Q: The target is a DUF306 domain-containing protein from Pseudomonadota, possibly just one domain of it: MAAAPDPAVLGAWRIEQARSEPLLDRSAARVDFGPDGQLAGNGSCNTLRGRYTLSGNTLKIGPIVTTRMACATPTMEQEDRVLTALERAATARVPPHGFLTLADADGAVLLRASRIGAKP

The starting design is a 65-residue minibinder: SPRIDEIVVFRSRKTGSYHFDLKHRGRVIFEIRLPRRYASLVRRTRRRLARRFPGARMVRLPYRR

Modelled complex:
Amino acid sequence: MAAAPDPAVLGAWRIEQARSEPLLDRSAARVDFGPDGQLAGNGSCNTLRGRYTLSGNTLKIGPIVTTRMACATPTMEQEDRVLTALERAATARVPPHGFLTLADADGAVLLRASRIGAKP
Amino acid sequence: SPRIDEIVVFRSRKTGSYHFDLKHRGRVIFEIRLPRRYASLVRRTRRRLARRFPGARMVRLPYRR
């Protein structure tokens, strides 16, 4: 038996912070947690796709596929932080203030994001 | 869409993740990252890619950046 994804995590999220660093202004970084287990988004420069499972707060992101375009160095460094955060993520929560928080297995915050558009 | 003619497999020194760089004429078009916890899937992933891109040359490197 697999628990259904926490509805609060579903939908599109603008990434605001990755691995303790705020993202650059006007960043393209985003993730979308689809109801069918598809993860899609942009790491800042390159698109990303993958699959995920979410049972309660336990998040498991599978292999991540990205394009490999070149952007300016600060953008590429930011993308690396976003991708690494997704790779290490073990839990997902949306506390009452409405920001998505991804954390590693030890509870260290890896990524914070604000919702894009209406709650699904 | 570009035809994939080479696939380079390596482990990232920075993260420990396994990377599959899917290339066309020397340019990486896509990258697949398997998080470290999925190390057991590396052989399966390699086999799937070989079936999906039967003409692609498979290159294994020990580590990169």

How does it sit on the target?

A: It has no reliably predicted placement. All structures and outcomes here are computed, and none is confirmed by experiment. Each step alters the best design so far, called the template.

Q: With Thr15Arg/Val28Glu/Glu31Asn, would the binder hold the target more firmly?

A: No, less firmly, by prediction. Binder position 15 lies in a loop, and 28 and 31 in the third strand. Neither version docks convincingly, so contacts cannot explain the decline. The template stays.

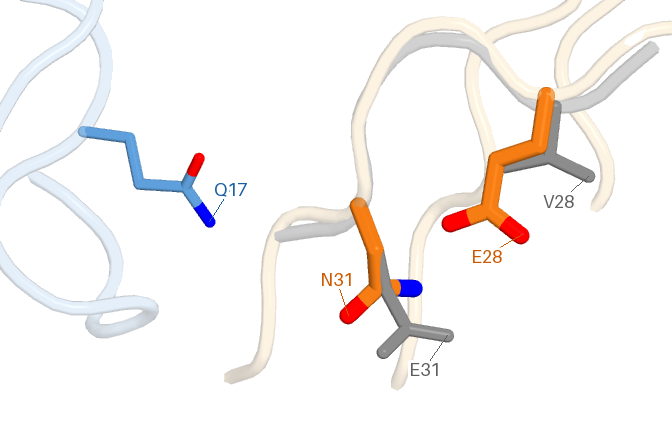
Glu31Asn and Val28Glu near target Gln17, with the old binder laid onto the new pose; old side chains are gray, new ones orange and target residues blue. Only one of the repeated predictions is pictured each time, with dashes for its possible hydrogen bonds; a bond that most other predictions lack is treated as absent in the text.

Q: After Ile7Val/Tyr38Phe, how well does it bind?

A: Probably better, and both substitutions are kept. A definite pose emerges, with binder loop residue Phe38 against target Ile61 and Gly62, while Val7, in the binder's first strand, makes no lasting contact. Shedding the hydroxyl may suit that nonpolar patch, though neither change is tested alone.

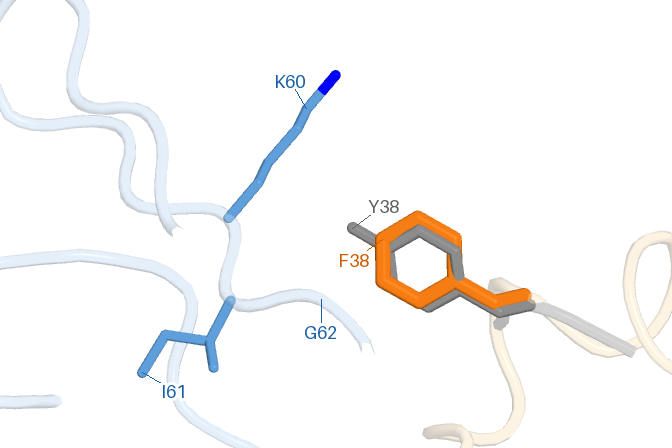
Tyr38Phe with target Lys60, Ile61 and Gly62.

Q: Would it bind better or worse after Arg33Lys?

A: Far worse, the prediction says. In the binder's third strand, Arg33 pairs backbones with target Ile64, rests against Leu83 and Glu87, and forms salt bridges with Asp80 and Glu87, despite the target's positive Arg68 nearby. Lysine keeps the charge, yet the pose becomes uncertain, suggesting that arginine's broad, branched tip is needed to span both acids. Arg33 stays.

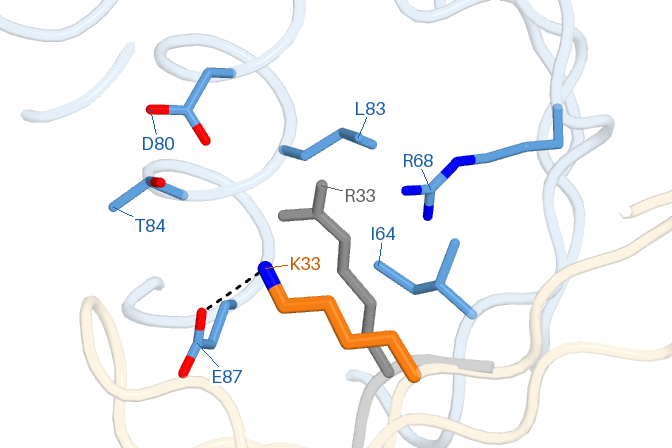
Arg33Lys with target Ile64, Arg68, Asp80, Leu83 and Glu87.

Q: Would Leu34Met give a firmer hold?

A: Yes, a firmer one is predicted, and methionine joins the template. Both side chains lie against target Pro63 from the third strand. Flexible methionine may fit the ring more comfortably, but the contacts show no difference.

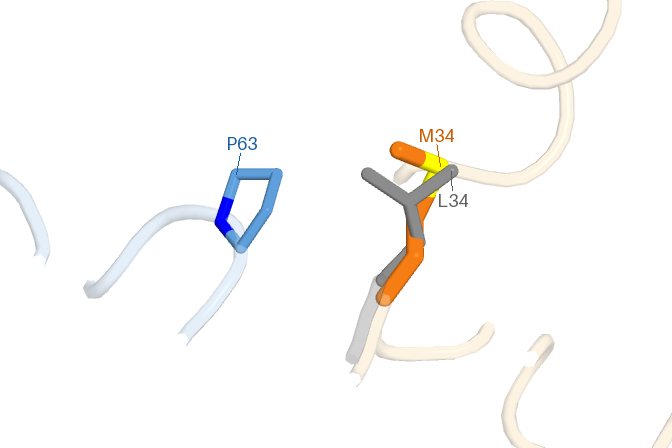
Leu34Met beside target Pro63.

Q: How well does it bind after Glu31His?

A: Probably less well, so the template is unchanged. Either residue makes a backbone hydrogen bond with target Thr66 and leans on Arg68. Binder Arg33 is no longer close to that positive target residue, which ought to help, so the contacts leave this loss unexplained.

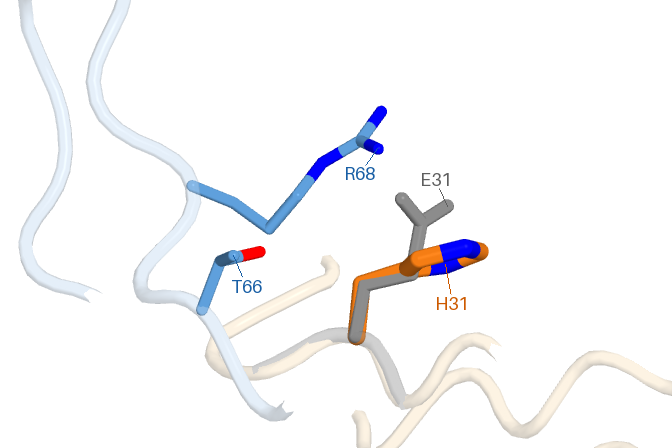
Glu31His with target Thr66 and Arg68.

Q: Is binding better or worse after Met34Ile?

A: Neither, it is expected to be similar. Isoleucine still meets target Pro63, and binder Leu41 now touches that proline too, without evident benefit. Met34 remains.

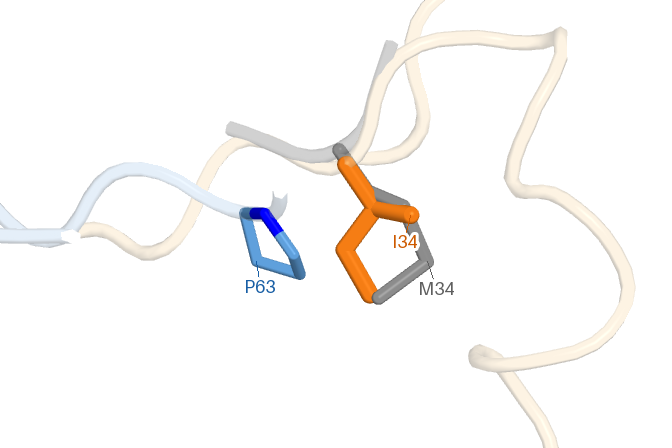
Met34Ile beside target Pro63.

Q: With Glu31Thr, would the binder hold on more firmly?

A: Yes, as modelled, and it is carried forward. Threonine retains the backbone bond to target Thr66 and the contact with Arg68, and adds a hydrogen bond to that arginine. Binder Asp21 also gains a salt bridge to it, while binder Arg33 no longer sits near its like charge. The small polar side chain may leave target Arg68 room to settle among better partners.

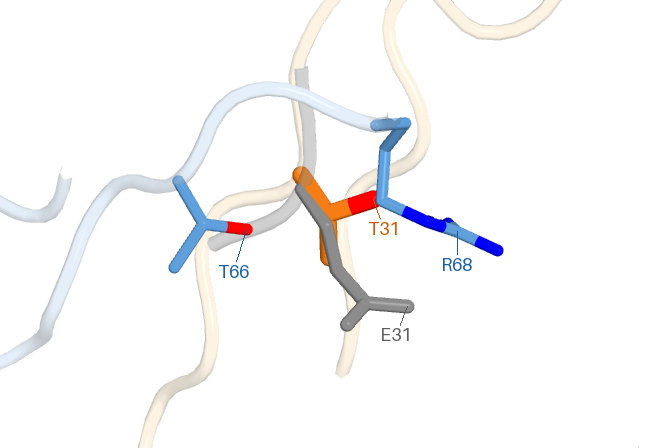
Glu31Thr with target Thr66 and Arg68.

Q: After Ile29Leu, how well does it bind?

A: Probably about as well as before, so Ile29 stays. Both versions of this third-strand residue hydrogen-bond to target Arg68 backbone to backbone, which plausibly depends little on side-chain branching.

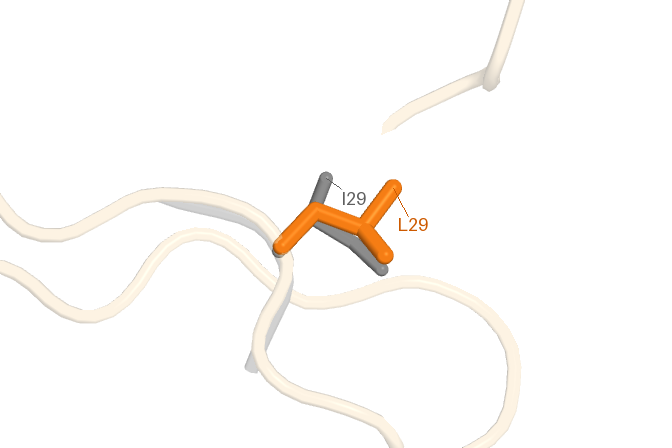
Ile29Leu, with no target residue near enough to draw.

Q: Would it bind better or worse after Ser17Arg/His19Ile/His24Gln?

A: Better, by prediction, and all three second-strand substitutions enter the template. Binder Ser17 hydrogen-bonds to target Glu87, whereas arginine lies against that acid, forms a salt bridge with it and hydrogen-bonds to target Thr84. Binder Arg33 stops packing against Glu87 but keeps its salt bridge. Positions 19 and 24 have no consistent target contact before or after. Arginine's reach and charge are a plausible cause, though its effect is not isolated.

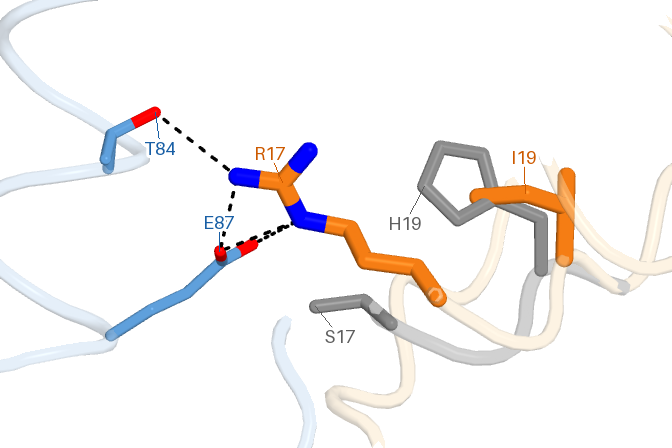
Ser17Arg and His19Ile with target Thr84 and Glu87.

Q: Would Arg43Ala tighten the hold?

A: No, the computed hold is about the same, and the template stands. This position in the binder's helix does not steadily engage the target with either side chain.

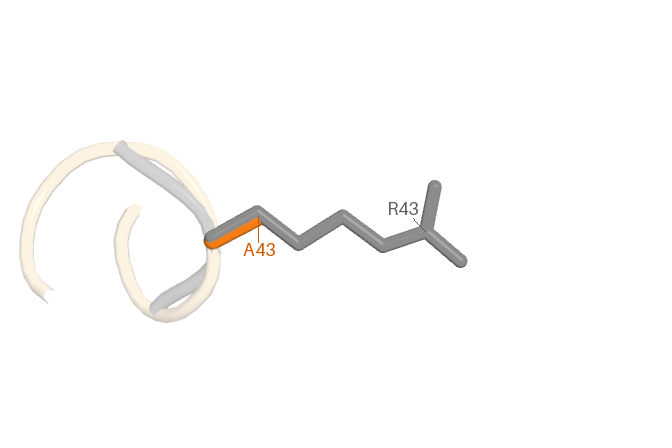
Arg43Ala, with no target residue within drawing range.

Q: How well does it bind after Thr31Asn/Ile32Thr?

A: Probably far less well, and the pair is dropped. In the template, Thr31 engages target Thr66 and Arg68, and Ile32 sits against target Val65. The variant has no dependable placement. A polar group facing valine, or disturbed bonding to arginine, could be responsible.

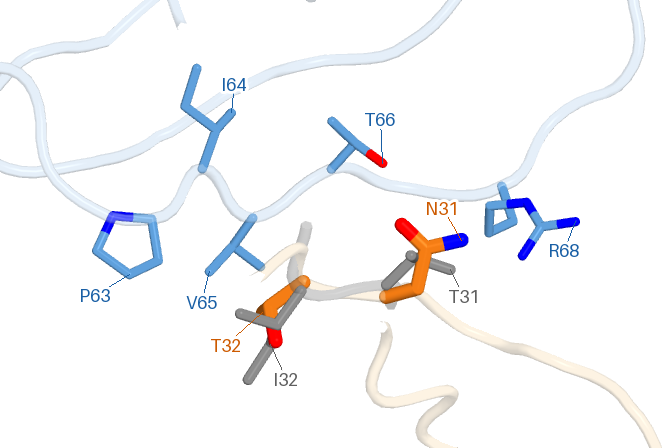
Thr31Asn/Ile32Thr laid onto the earlier design's pose, with target Pro63 through Thr66 and Arg68.

Q: Is it better or worse after Ile29Phe/Arg33His?

A: Worse, according to the prediction, so neither is kept. Binder Ile29 only grazes target Thr66, Thr67 and Arg68, while phenylalanine makes a backbone bond with Arg68. Binder His33 preserves the pairing with target Ile64, and both touches and hydrogen-bonds to Thr66, but lacks arginine's contacts with target Asp80, Leu83 and Glu87. The missing salt bridges may outweigh the gains, although the two effects cannot be separated.

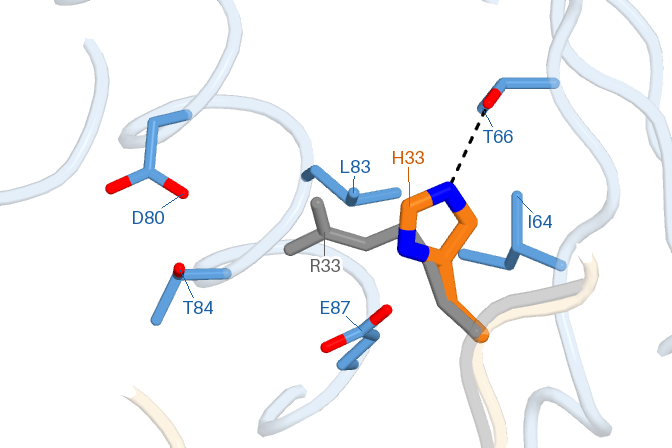
Arg33His with target Ile64, Thr66, Asp80, Leu83 and Glu87.

Q: On the present template, would Ile29Leu give a firmer hold?

A: No, it is predicted to hold about as firmly. Leucine trades isoleucine's glancing contacts for a backbone bond with target Arg68, apparently to little effect. Ile29 is retained.

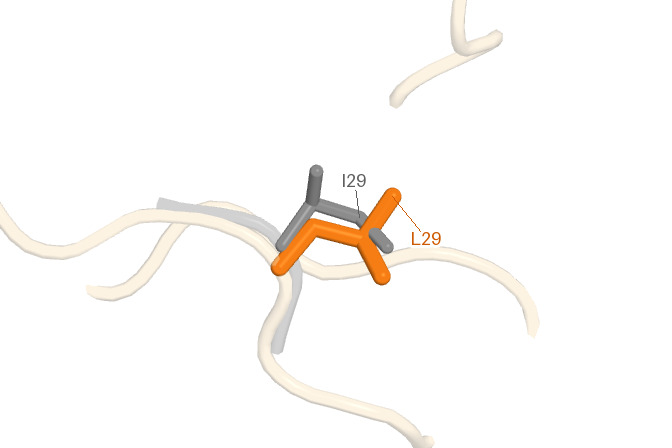
Ile29Leu, with no target residue close enough to show.

Q: After Arg17Val/Asp21Glu/Phe38Gln, how well does it bind?

A: Probably much less well, with no clear pose, so the template stays. Valine cannot reproduce arginine's polar bonds to target Thr84 and Glu87. Glutamate lengthens the acid that pairs with target Arg68, and glutamine removes the ring lying on target Gly62 and Pro63. Any of these could contribute.

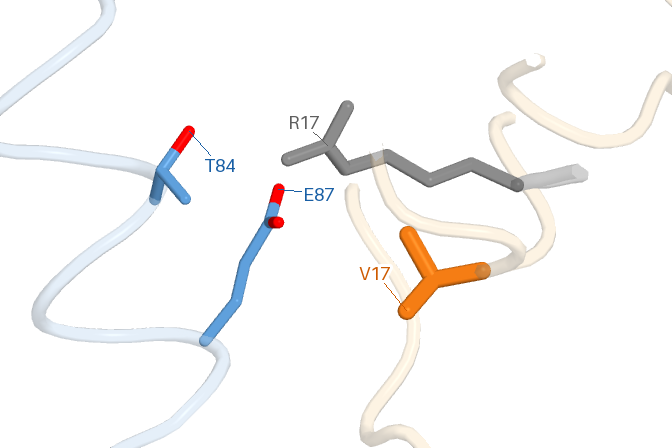
Arg17Val with target Thr84 and Glu87.

Q: Would it bind better or worse after Ile32Tyr?

A: Far worse, as computed, and it is discarded. Isoleucine offers target Val65 a compact hydrophobic partner, while with tyrosine the binder cannot be placed reliably. The bulky ring may not fit between the paired strands.

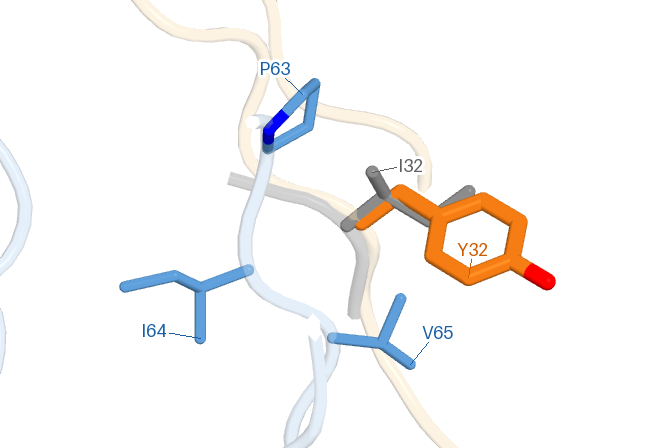
Ile32Tyr laid onto the earlier design's pose, with target Pro63, Ile64 and Val65.

Q: With Ile32Leu, would the hold be firmer?

A: No, it is predicted to be far weaker, so Ile32 stays. Leucine still touches target Val65 and also reaches Pro63, so the contacts do not account for the drop. Perhaps isoleucine's branching next to the backbone, which favors strands, matters alongside its hydrophobicity.

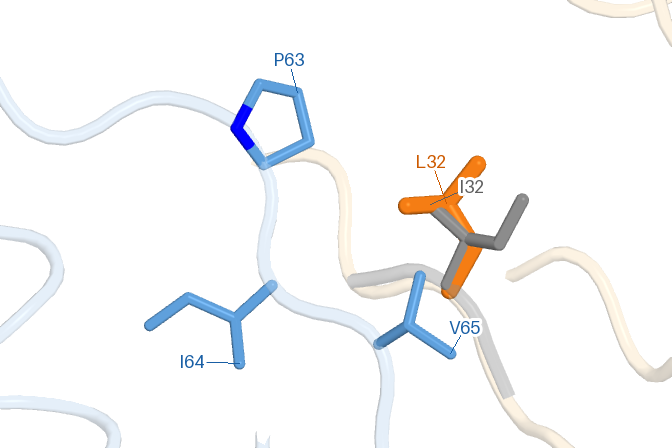
Ile32Leu with target Pro63, Ile64 and Val65.

Q: How well does it bind after Arg33Ala?

A: Probably far less well, and arginine is kept. Alanine can neither bridge target Asp80 and Glu87 nor offer much surface to Leu83, and no trustworthy pose remains. Backbone pairing with target Ile64 seems insufficient without that side chain.

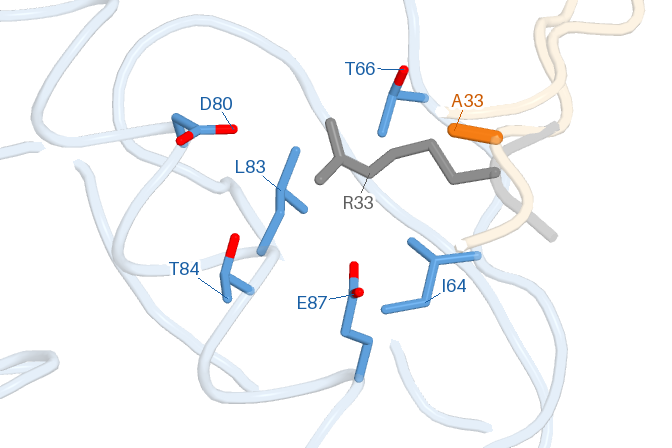
Arg33Ala with target Ile64, Thr66, Asp80, Leu83 and Glu87.

Q: Which design comes out best overall?

A: The one carrying Ile7Val/Ser17Arg/His19Ile/His24Gln/Glu31Thr/Leu34Met/Tyr38Phe. It is predicted to bind far better than the start, with a confidently modelled interface.

Its sequence is: SPRIDEVVVFRSRKTGRYIFDLKQRGRVIFTIRMPRRFASLVRRTRRRLARRFPGARMVRLPYRR

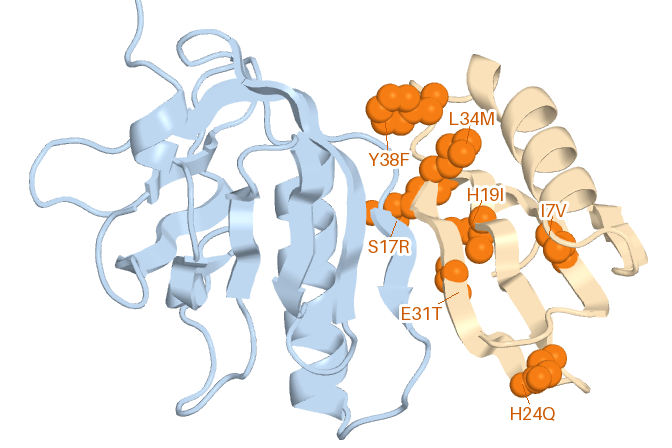
The whole final complex, with the target pale blue, the binder pale orange and side chains that differ from the start as orange spheres.

Q: What does this target want from a binder?

A: The predictions favor a strand paired with the target's own, with binder positions 31 and 33 bonding to the backbone of target Thr66 and Ile64. Nonpolar binder side chains line this seam: Phe30 on target Val65 and Thr67, Ile32 on Val65, Met34 or an isoleucine on Pro63, and Phe38 on Gly62 and Pro63.

They also favor complementary charges. Binder Arg33 and Arg17 meet the acidic target helix bearing Asp80 and Glu87, while binder Asp21, the small hydrogen-bonding Thr31 and Val28 surround target Arg68. From the binder's loop, Pro35 rests on target Glu87, and Arg37 bonds to the backbone of target Ile61 and Glu87.

Above all, the predictions argue against replacing binder Ile32 or Arg33, even with relatives as close as leucine and lysine, and they disfavor histidine at 31. Leucine at 29 and alanine at 43 are expected to make little difference.